Researcher: The target is the S4 domain protein YaaA from Bacillota: MAKHEIKGTQAVLFTCFCGIIYLIGHRQERTLTMIKIDTEFITLGQLLKMTDWISSGGEAKLAVKELKITVNGEKEDRRGRKLYPGDQISIEDKRYTIER

The starting nanobody, numbered sequentially along the chain, is: QVQLVESGGGLVQAGDSLRLSCAASGLTLSRYEMGWFRQAPGREREFVASIRIPSGRTYGTDSVKGRFAISRDNAKNTMYLQMNSLKPEDTAVYYCAADLSRDDDGPYKYWGQGTQVTVSS

The two are predicted to dock like this:
Amino acid sequence: MAKHEIKGTQAVLFTCFCGIIYLIGHRQERTLTMIKIDTEFITLGQLLKMTDWISSGGEAKLAVKELKITVNGEKEDRRGRKLYPGDQISIEDKRYTIER
Amino acid sequence: QVQLVESGGGLVQAGDSLRLSCAASGLTLSRYEMGWFRQAPGREREFVASIRIPSGRTYGTDSVKGRFAISRDNAKNTMYLQMNSLKPEDTAVYYCAADLSRDDDGPYKYWGQGTQVTVSS
Repeated sequence: MAKHEIKGTQAVLFTCFCGIIYLIGHRQERTLTMIKIDTEFITLGQLLKMTDWISSGGEAKLAVKELKITVNGEKEDRRGRKLYPGDQISIEDKRYTIER
Repeated sequence: QVQLVESGGGLVQAGDSLRLSCAASGLTLSRYEMGWFRQAPGREREFVASIRIPSGRTYGTDSVKGRFAISRDNAKNTMYLQMNSLKPEDTAVYYCAADLSRDDDGPYKYWGQGTQVTVSS
């Protein structure tokens, strides 16, 4: 029954591990991290270091090609990609936005 | 051999508009970024606006937001900066620049010679 399934779906999602479902569906951005920058932009390699995806800048060239990365929905595999305030970056299952 | 040539600068009065053009040649990459920078006498060169190719996504620095608009004509390989409501503070040499987003390059490697914009009060 559609009403029962809709209620069950929302209730199960909401009540089934409230923390998990709460994180997934409630705010639409439960994994979103805001990255504050002092400059007009940073590079994707810098973001990878700031977010601890890599330990050093030397790792960035390989990491950008092995990780699933998009910028504003566009696949990106170059560490020099510039990231401006308002850009949305996805690295694997994590999401980031740039703020100045 | 990437070459960028700016044009459209000049002397105008506060409140006027100007449109700068940047003619690009030698660009063979399908994905890259172009931008405008400016440098007033005695100041550091500062970022003004950029556009990502081919998506067309743009960004402009806060001081020109709402007044300047960057755009590109793909058919002509020409980038534009429409400058409206000009202020004396906008007086500077304006540079066109290109970033080909290669792994070994810095953010902007290719630059034009600049075009002077002077806004009198």

Modeller: No binder here has been made or tested, so every structure and binding effect is a prediction.

Researcher: The first design combines R31->F, Y59->F and S101->A in the binder. R31 grazes the target's E74 and K75, Y59 packs against its Y84 and P85, and the S101 backbone hydrogen-bonds to its R78. How would these changes affect the interaction?

Modeller: They are predicted to weaken it, so the starting design remains the parent sequence. No reliable binding pose emerges, and the changes cannot be judged separately.

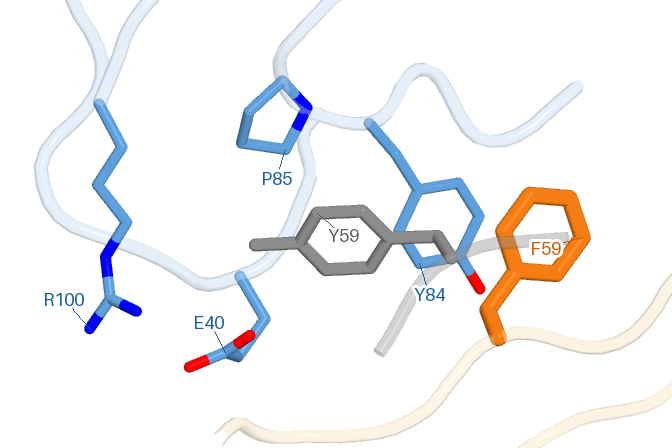
Y59->F near the target's E40, Y84 and P85, with the old side chain gray, the new one orange and target residues blue. The close-ups each come from a single predicted structure, whose polar contacts are dashed; the text follows the consensus of the predictions, so the two can differ.

Researcher: D99, in CDR3, lies against the target's K82 and forms a salt bridge with it. Could D99->H give a tighter hold?

Modeller: No, the predicted hold is looser, and the parent sequence stays. The complex becomes uncertain, probably because mostly neutral histidine cannot replace aspartate's charge beside the lysine.

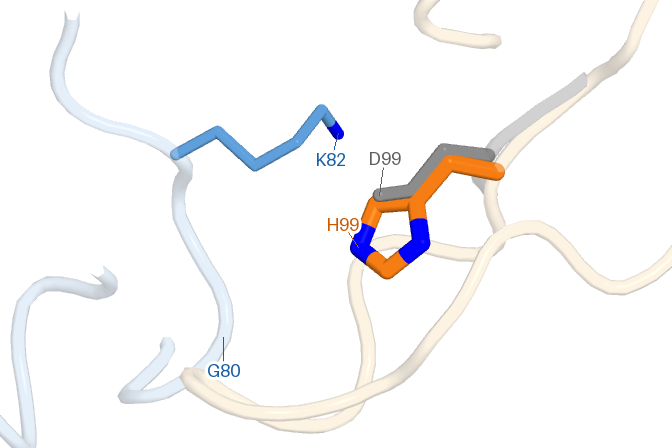
D99->H laid onto the parent's pose, near the target's G80 and K82.

Researcher: R102, also in CDR3, only brushes the target's R78. State how R102->D alters the interaction.

Modeller: The predicted interaction is enhanced, and this becomes the parent sequence. D102 packs against R78, while the binder's G106 backbone gains a hydrogen bond to the target's K82 and its S50 settles against Y84. The binder's R52 loses its salt bridge to E74, and its R57 leaves N72. Exchanging positive for negative charge plausibly suits this arginine-rich target loop.

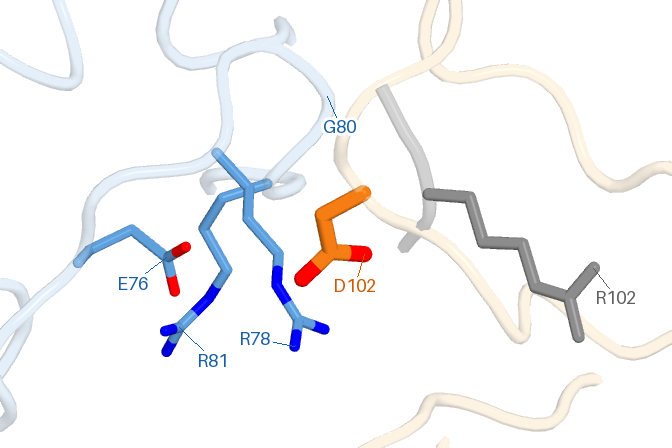
R102->D near the target's E76, R78 and R81.

Researcher: R31 now forms a salt bridge with the target's E76, close to the like-charged R78. D99 pairs with the target's K82, and Y108 packs on K82 and hydrogen-bonds to Y84. What would R31->F, D99->A and Y108->R do?

Modeller: They would greatly weaken predicted binding, leaving no dependable pose, and are dropped. Removing an acid and adding an arginine beside K82 may be unfavorable, though no change is isolated.

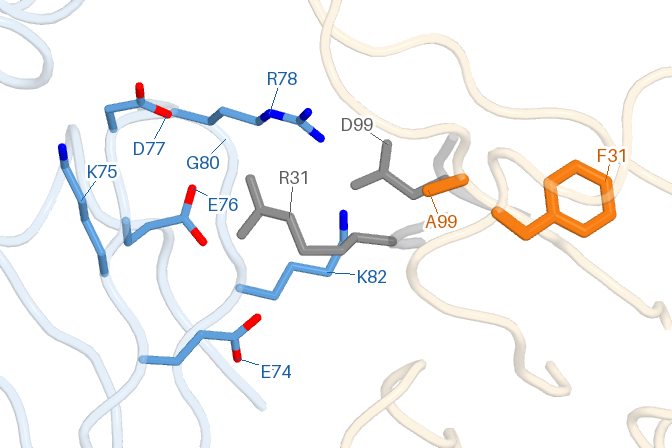
R31->F and D99->A laid onto the parent's pose, near the target's E76, R78 and K82.

Researcher: Could R52->E, R57->D and D102->H tighten the hold? In CDR2, R52 pairs with the target's E76 and lies against the like-charged R81, while R57 pairs with the target's D87. D102 rests on its R78.

Modeller: No, the computed hold is far looser, and the parent sequence stands. The binder has no convincing placement. Both CDR2 changes put acids where the target offers acids, which may contribute.

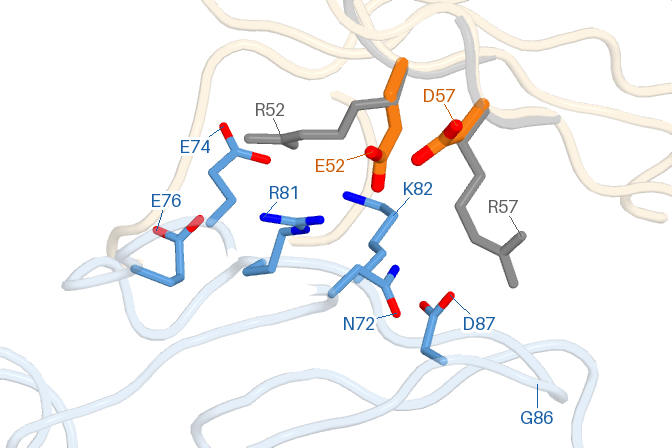
R52->E and R57->D laid onto the parent's pose, near the target's E76, R81 and D87.

Researcher: Y59 lies on the target's Y84 and P85, D102 lies on R78, and D104 skims R79 and G80. State the effect of Y59->R, D102->T and D104->Y.

Modeller: The modelled interaction is greatly diminished, so none is kept. The pose is unresolved. Losing an aromatic contact and losing negative charge beside the basic loop could both matter.

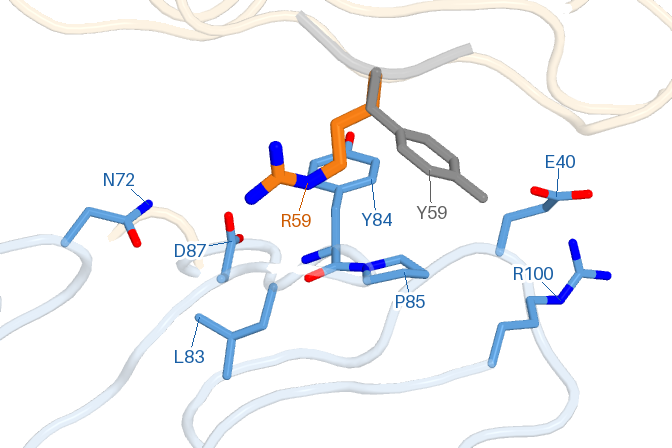
Y59->R laid onto the parent's pose, near the target's Y84, P85 and D87.

Researcher: How would R52->Y, P107->E and Y108->F change the interaction? R52 still sits by the target's E76 and R81, P107 grazes its K82, and Y108 contacts K82 and hydrogen-bonds to Y84.

Modeller: They are predicted to strengthen it, and all enter the parent sequence. Y52 packs against R78 and R81 and hydrogen-bonds to R78. E107 only grazes K82, and F108 keeps the K82 packing without the bond to Y84. The binder's E33 gains a salt bridge to K82, and its R31 and D104 pack on R78, though its S50 loses packing on Y84. Tyrosine may relieve repulsion from R81, but the credit belongs to the set.

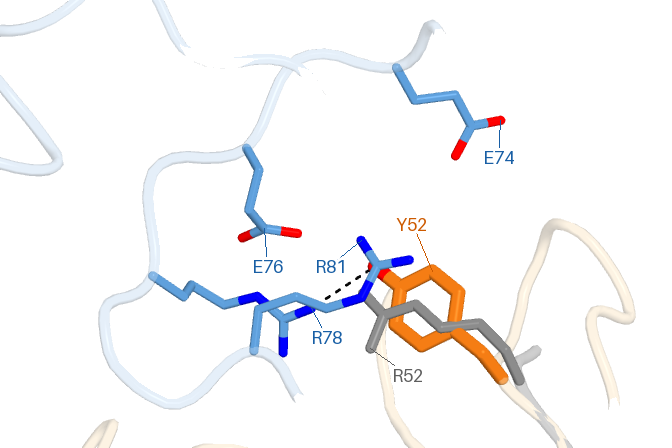
R52->Y near the target's E76, R78 and R81.

Researcher: D104 now lies against the target's R78 and R79 and hydrogen-bonds with R79 and G80. Could D104->E improve the hold?

Modeller: No, the predicted hold stays similar, so the parent sequence keeps D104. E104 reaches the target's K65 for a salt bridge and makes backbone hydrogen bonds with R79 and G80. The longer acid seems to trade old contacts for new ones.

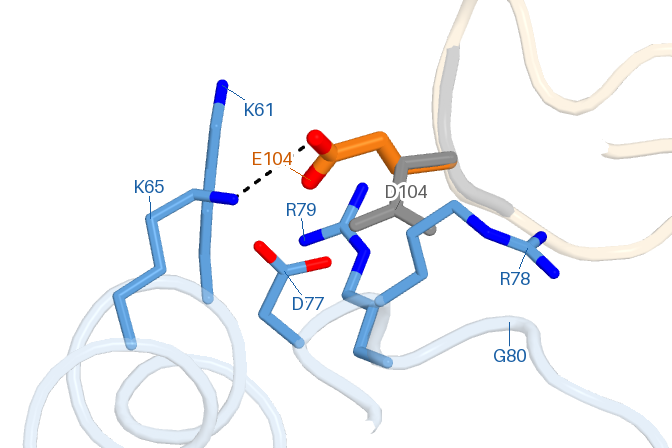
D104->E near the target's K65, R79 and G80.

Researcher: State how Y52->H, D99->S and D105->W alter the interaction. Y52 contacts the target's R78 and R81, D99 pairs with its K82, and D105 barely reaches R79 and G80.

Modeller: It is predicted to be much diminished, and the design is set aside. H52 keeps only R81, S99 offers K82 a hydrogen bond instead of a salt bridge, and W105 meets the target's G57. The binder's D102 gains a salt bridge to R78, but its D104 loses contacts with R78 and R79, and its T61 releases E40. The weaker pairing with K82 is one possible cause.

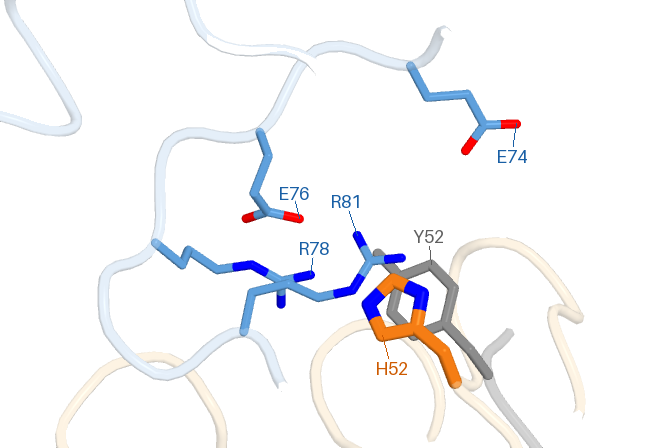
Y52->H near the target's E76, R78 and R81.

Researcher: How would Y59->L alone affect things, given that the tyrosine rests on the target's Y84 and P85?

Modeller: It would sharply weaken predicted binding, so Y59 stays. No trustworthy pose remains. Leucine is hydrophobic, but it lacks the flat ring and hydroxyl that may suit this surface.

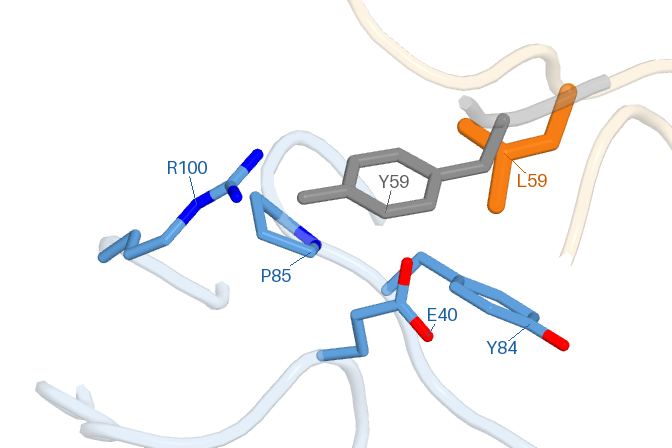
Y59->L near the target's E40, Y84 and P85.

Researcher: Could Y52->T, Y59->S and G106->S give a firmer hold? The tyrosines cover the target's R78, R81, Y84 and P85, and the G106 backbone hydrogen-bonds to its K82.

Modeller: No, a far looser hold is expected, and the parent sequence is unchanged. The binder finds no clear position. Small side chains probably sacrifice the rings' packing, while the effect at G106 cannot be separated.

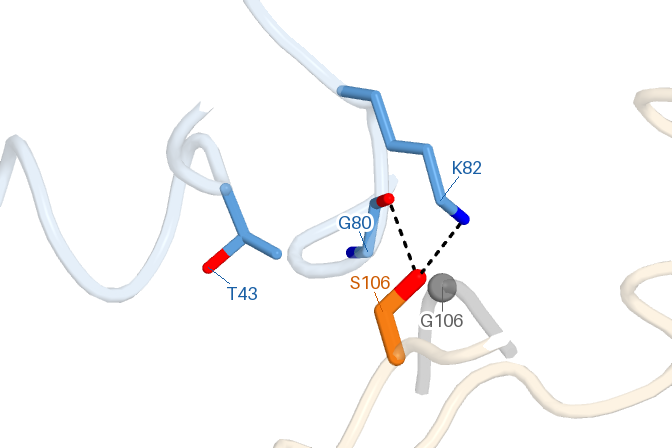
G106->S near the target's T43, G80 and K82.

Researcher: State what Y59->R does by itself, replacing the ring against the target's Y84 and P85.

Modeller: The computed interaction is greatly diminished, and Y59 is retained. The pose is again uncertain. Arginine could in principle pair with nearby target acids, but a flexible, charged chain apparently cannot stand in for tyrosine.

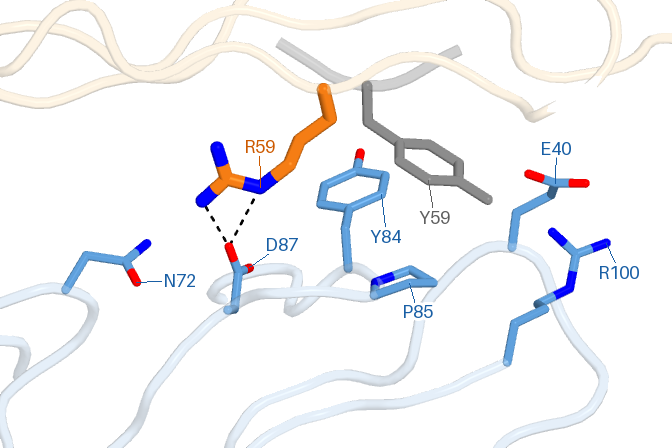
Y59->R near the target's E40, Y84, P85 and D87.

Researcher: E33, in CDR1, forms a salt bridge with the target's K82 and both packs against and hydrogen-bonds to its Y84. How would E33->D change the interaction?

Modeller: It is predicted to weaken it severely, with no credible pose, so E33 stays. Aspartate has the same charge but is one methylene shorter, which suggests that reach is essential here.

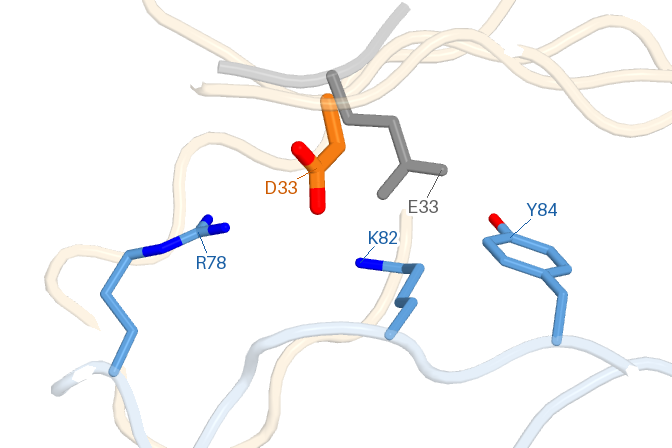
E33->D near the target's R78, K82 and Y84.

Researcher: R31 now forms salt bridges with the target's E76 and D77 while pressing against the like-charged R78. Could R31->Y tighten the hold?

Modeller: Yes, the predicted hold is tighter, and Y31 joins the parent sequence despite making no persistent target contact. The binder's Y32 now packs on R78, its R57 returns to N72, and its Y59 leaves P85 and hydrogen-bonds to D87. Hydrogen bonds from its Y52 to R78 and its D104 backbone to R79 are lost. Removing positive charge beside R78 may let the interface settle, an indirect benefit.

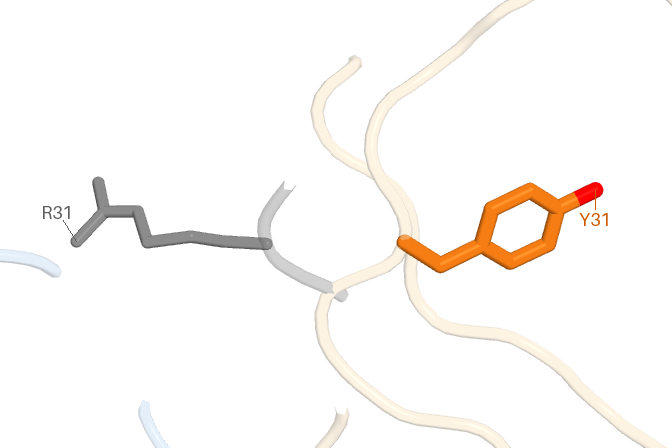
R31->Y with the old binder laid onto the new pose, where no target residue is close enough to be drawn.

Researcher: State the effect of R57->D, Y59->F and D104->E. R57 contacts the target's N72 and pairs with D87, and Y59 packs on Y84 and D87, hydrogen-bonding to the latter. D104 engages the target's R78, R79 and G80.

Modeller: The modelled interaction is much diminished, and these changes are discarded. The binder adopts a different pose, with D57 bonding to the target's Q46 and F59 lying on its K49 and M50. E104 stays by R78 and G80. Since D104->E was neutral in an earlier parent, losing the CDR2 links to D87 is the likelier cause.

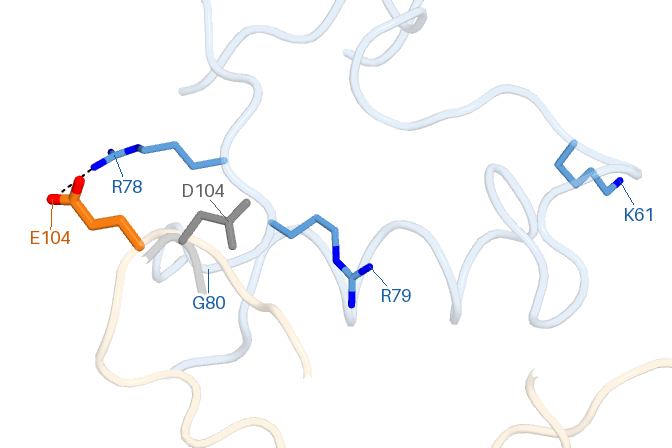
D104->E near the target's R78, R79 and G80.

Researcher: S50 hydrogen-bonds to the target's Y84, Y52 lies on its R81, and L100 just brushes R78. How would S50->T, Y52->Q and L100->F affect binding?

Modeller: They would greatly weaken it in the predictions, so the parent sequence stands. T50 packs on Y84 without the hydrogen bond, Q52 swaps packing for a hydrogen bond to R81, and F100 makes no lasting contact. The binder's Y59 shifts from the target's D87 toward E40 and P85. The new contacts apparently fail to compensate, though no change is isolated.

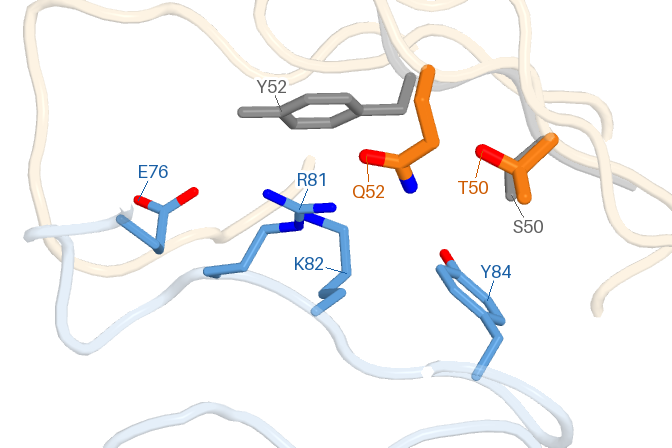
Y52->Q and S50->T near the target's R81 and Y84.

Researcher: E107 has no consistent contact with the target. Could E107->P, restoring the starting residue, give a tighter hold?

Modeller: No, the expected hold is far looser, and E107 remains. P107 merely grazes the target's K82, while the binder's E33 loses its salt bridge to K82, its R57 leaves N72 and its Y59 loses the bond to D87. Direct contacts at 107 don't explain this. Proline may constrain CDR3, or glutamate's charge may help from a distance.

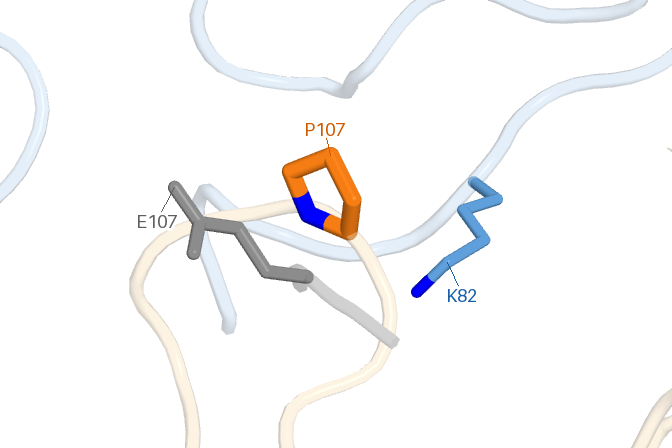
E107->P near the target's K82.

Researcher: State how E33->Q, D99->Y and G106->Y alter the interaction. E33 holds the target's K82 and Y84, D99 now pairs with both R78 and K82, and the G106 backbone bonds to K82.

Modeller: The predicted interaction is greatly diminished, and none is carried forward. No well-defined complex results. K82 loses its acidic partners, and a bulky ring replacing glycine may add crowding.

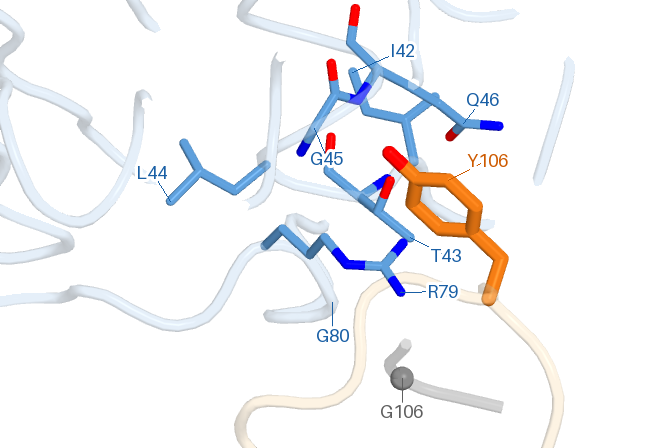
G106->Y laid onto the parent's pose, near the target's T43, R79 and G80.

Researcher: How would Y59->L, D103->L and D104->W change things? Y59 contacts the target's Y84 and D87, and the D103 backbone bonds to its R78. D104 packs on R78, pairs with R79 and bonds backbone to backbone with G80.

Modeller: They are predicted to weaken binding greatly, leaving the pose in doubt, and are dropped. Y59->L was already damaging alone, and placing hydrophobic residues against the basic loop may add to the cost.

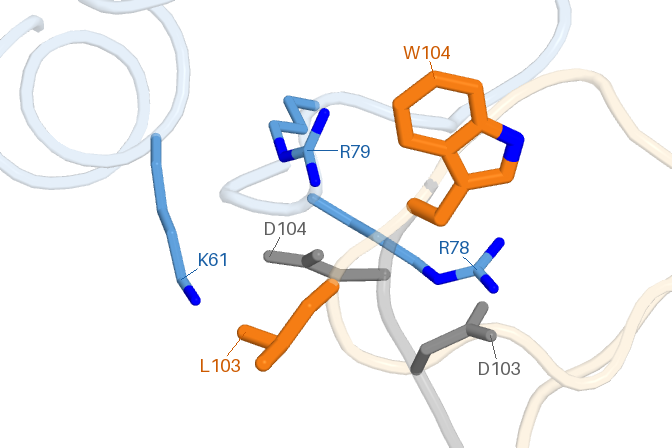
D104->W and D103->L laid onto the parent's pose, near the target's K61, R78 and R79.

Researcher: Which design is best overall?

Modeller: The one carrying R31->Y, R52->Y, R102->D, P107->E and Y108->F. It is predicted to bind far better than the start, with a confidently modelled interface: QVQLVESGGGLVQAGDSLRLSCAASGLTLSYYEMGWFRQAPGREREFVASIYIPSGRTYGTDSVKGRFAISRDNAKNTMYLQMNSLKPEDTAVYYCAADLSDDDDGEFKYWGQGTQVTVSS

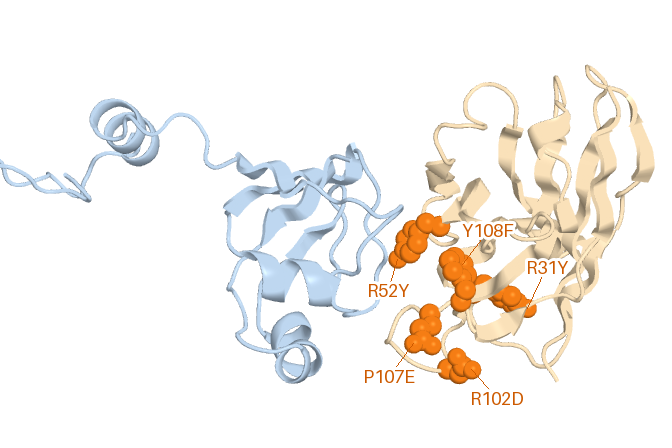
The final complex, with the target pale blue, the binder pale orange and side chains that differ from the start shown as orange spheres.

Researcher: What does this target want from a binder?

Modeller: The predictions favor acids and aromatic rings around the target's basic stretch from R78 to K82. The binder's E33 needs glutamate's length, apparently to reach K82 and Y84. D99 supplies negative charge to R78 and K82, and D104 to R79, with glutamate also tolerated at 104. The binder's Y32, Y52 and F108 pack against R78, R81 and K82 respectively, while its D103 and G106 contribute backbone hydrogen bonds.

Around the target's Y84 and D87, they favor tyrosine at binder position 59, where every design with a replacement fares worse. The binder's S50 bonds to Y84 and its R57 pairs with D87, while framework residues F47 and T61 meet the target's E40.

They argue against shortening E33, neutralizing D99, or placing arginine near the basic loop at binder positions 31 and 102, and possibly 52. They also favor glutamate over proline at 107, so even a residue without steady target contact deserves care.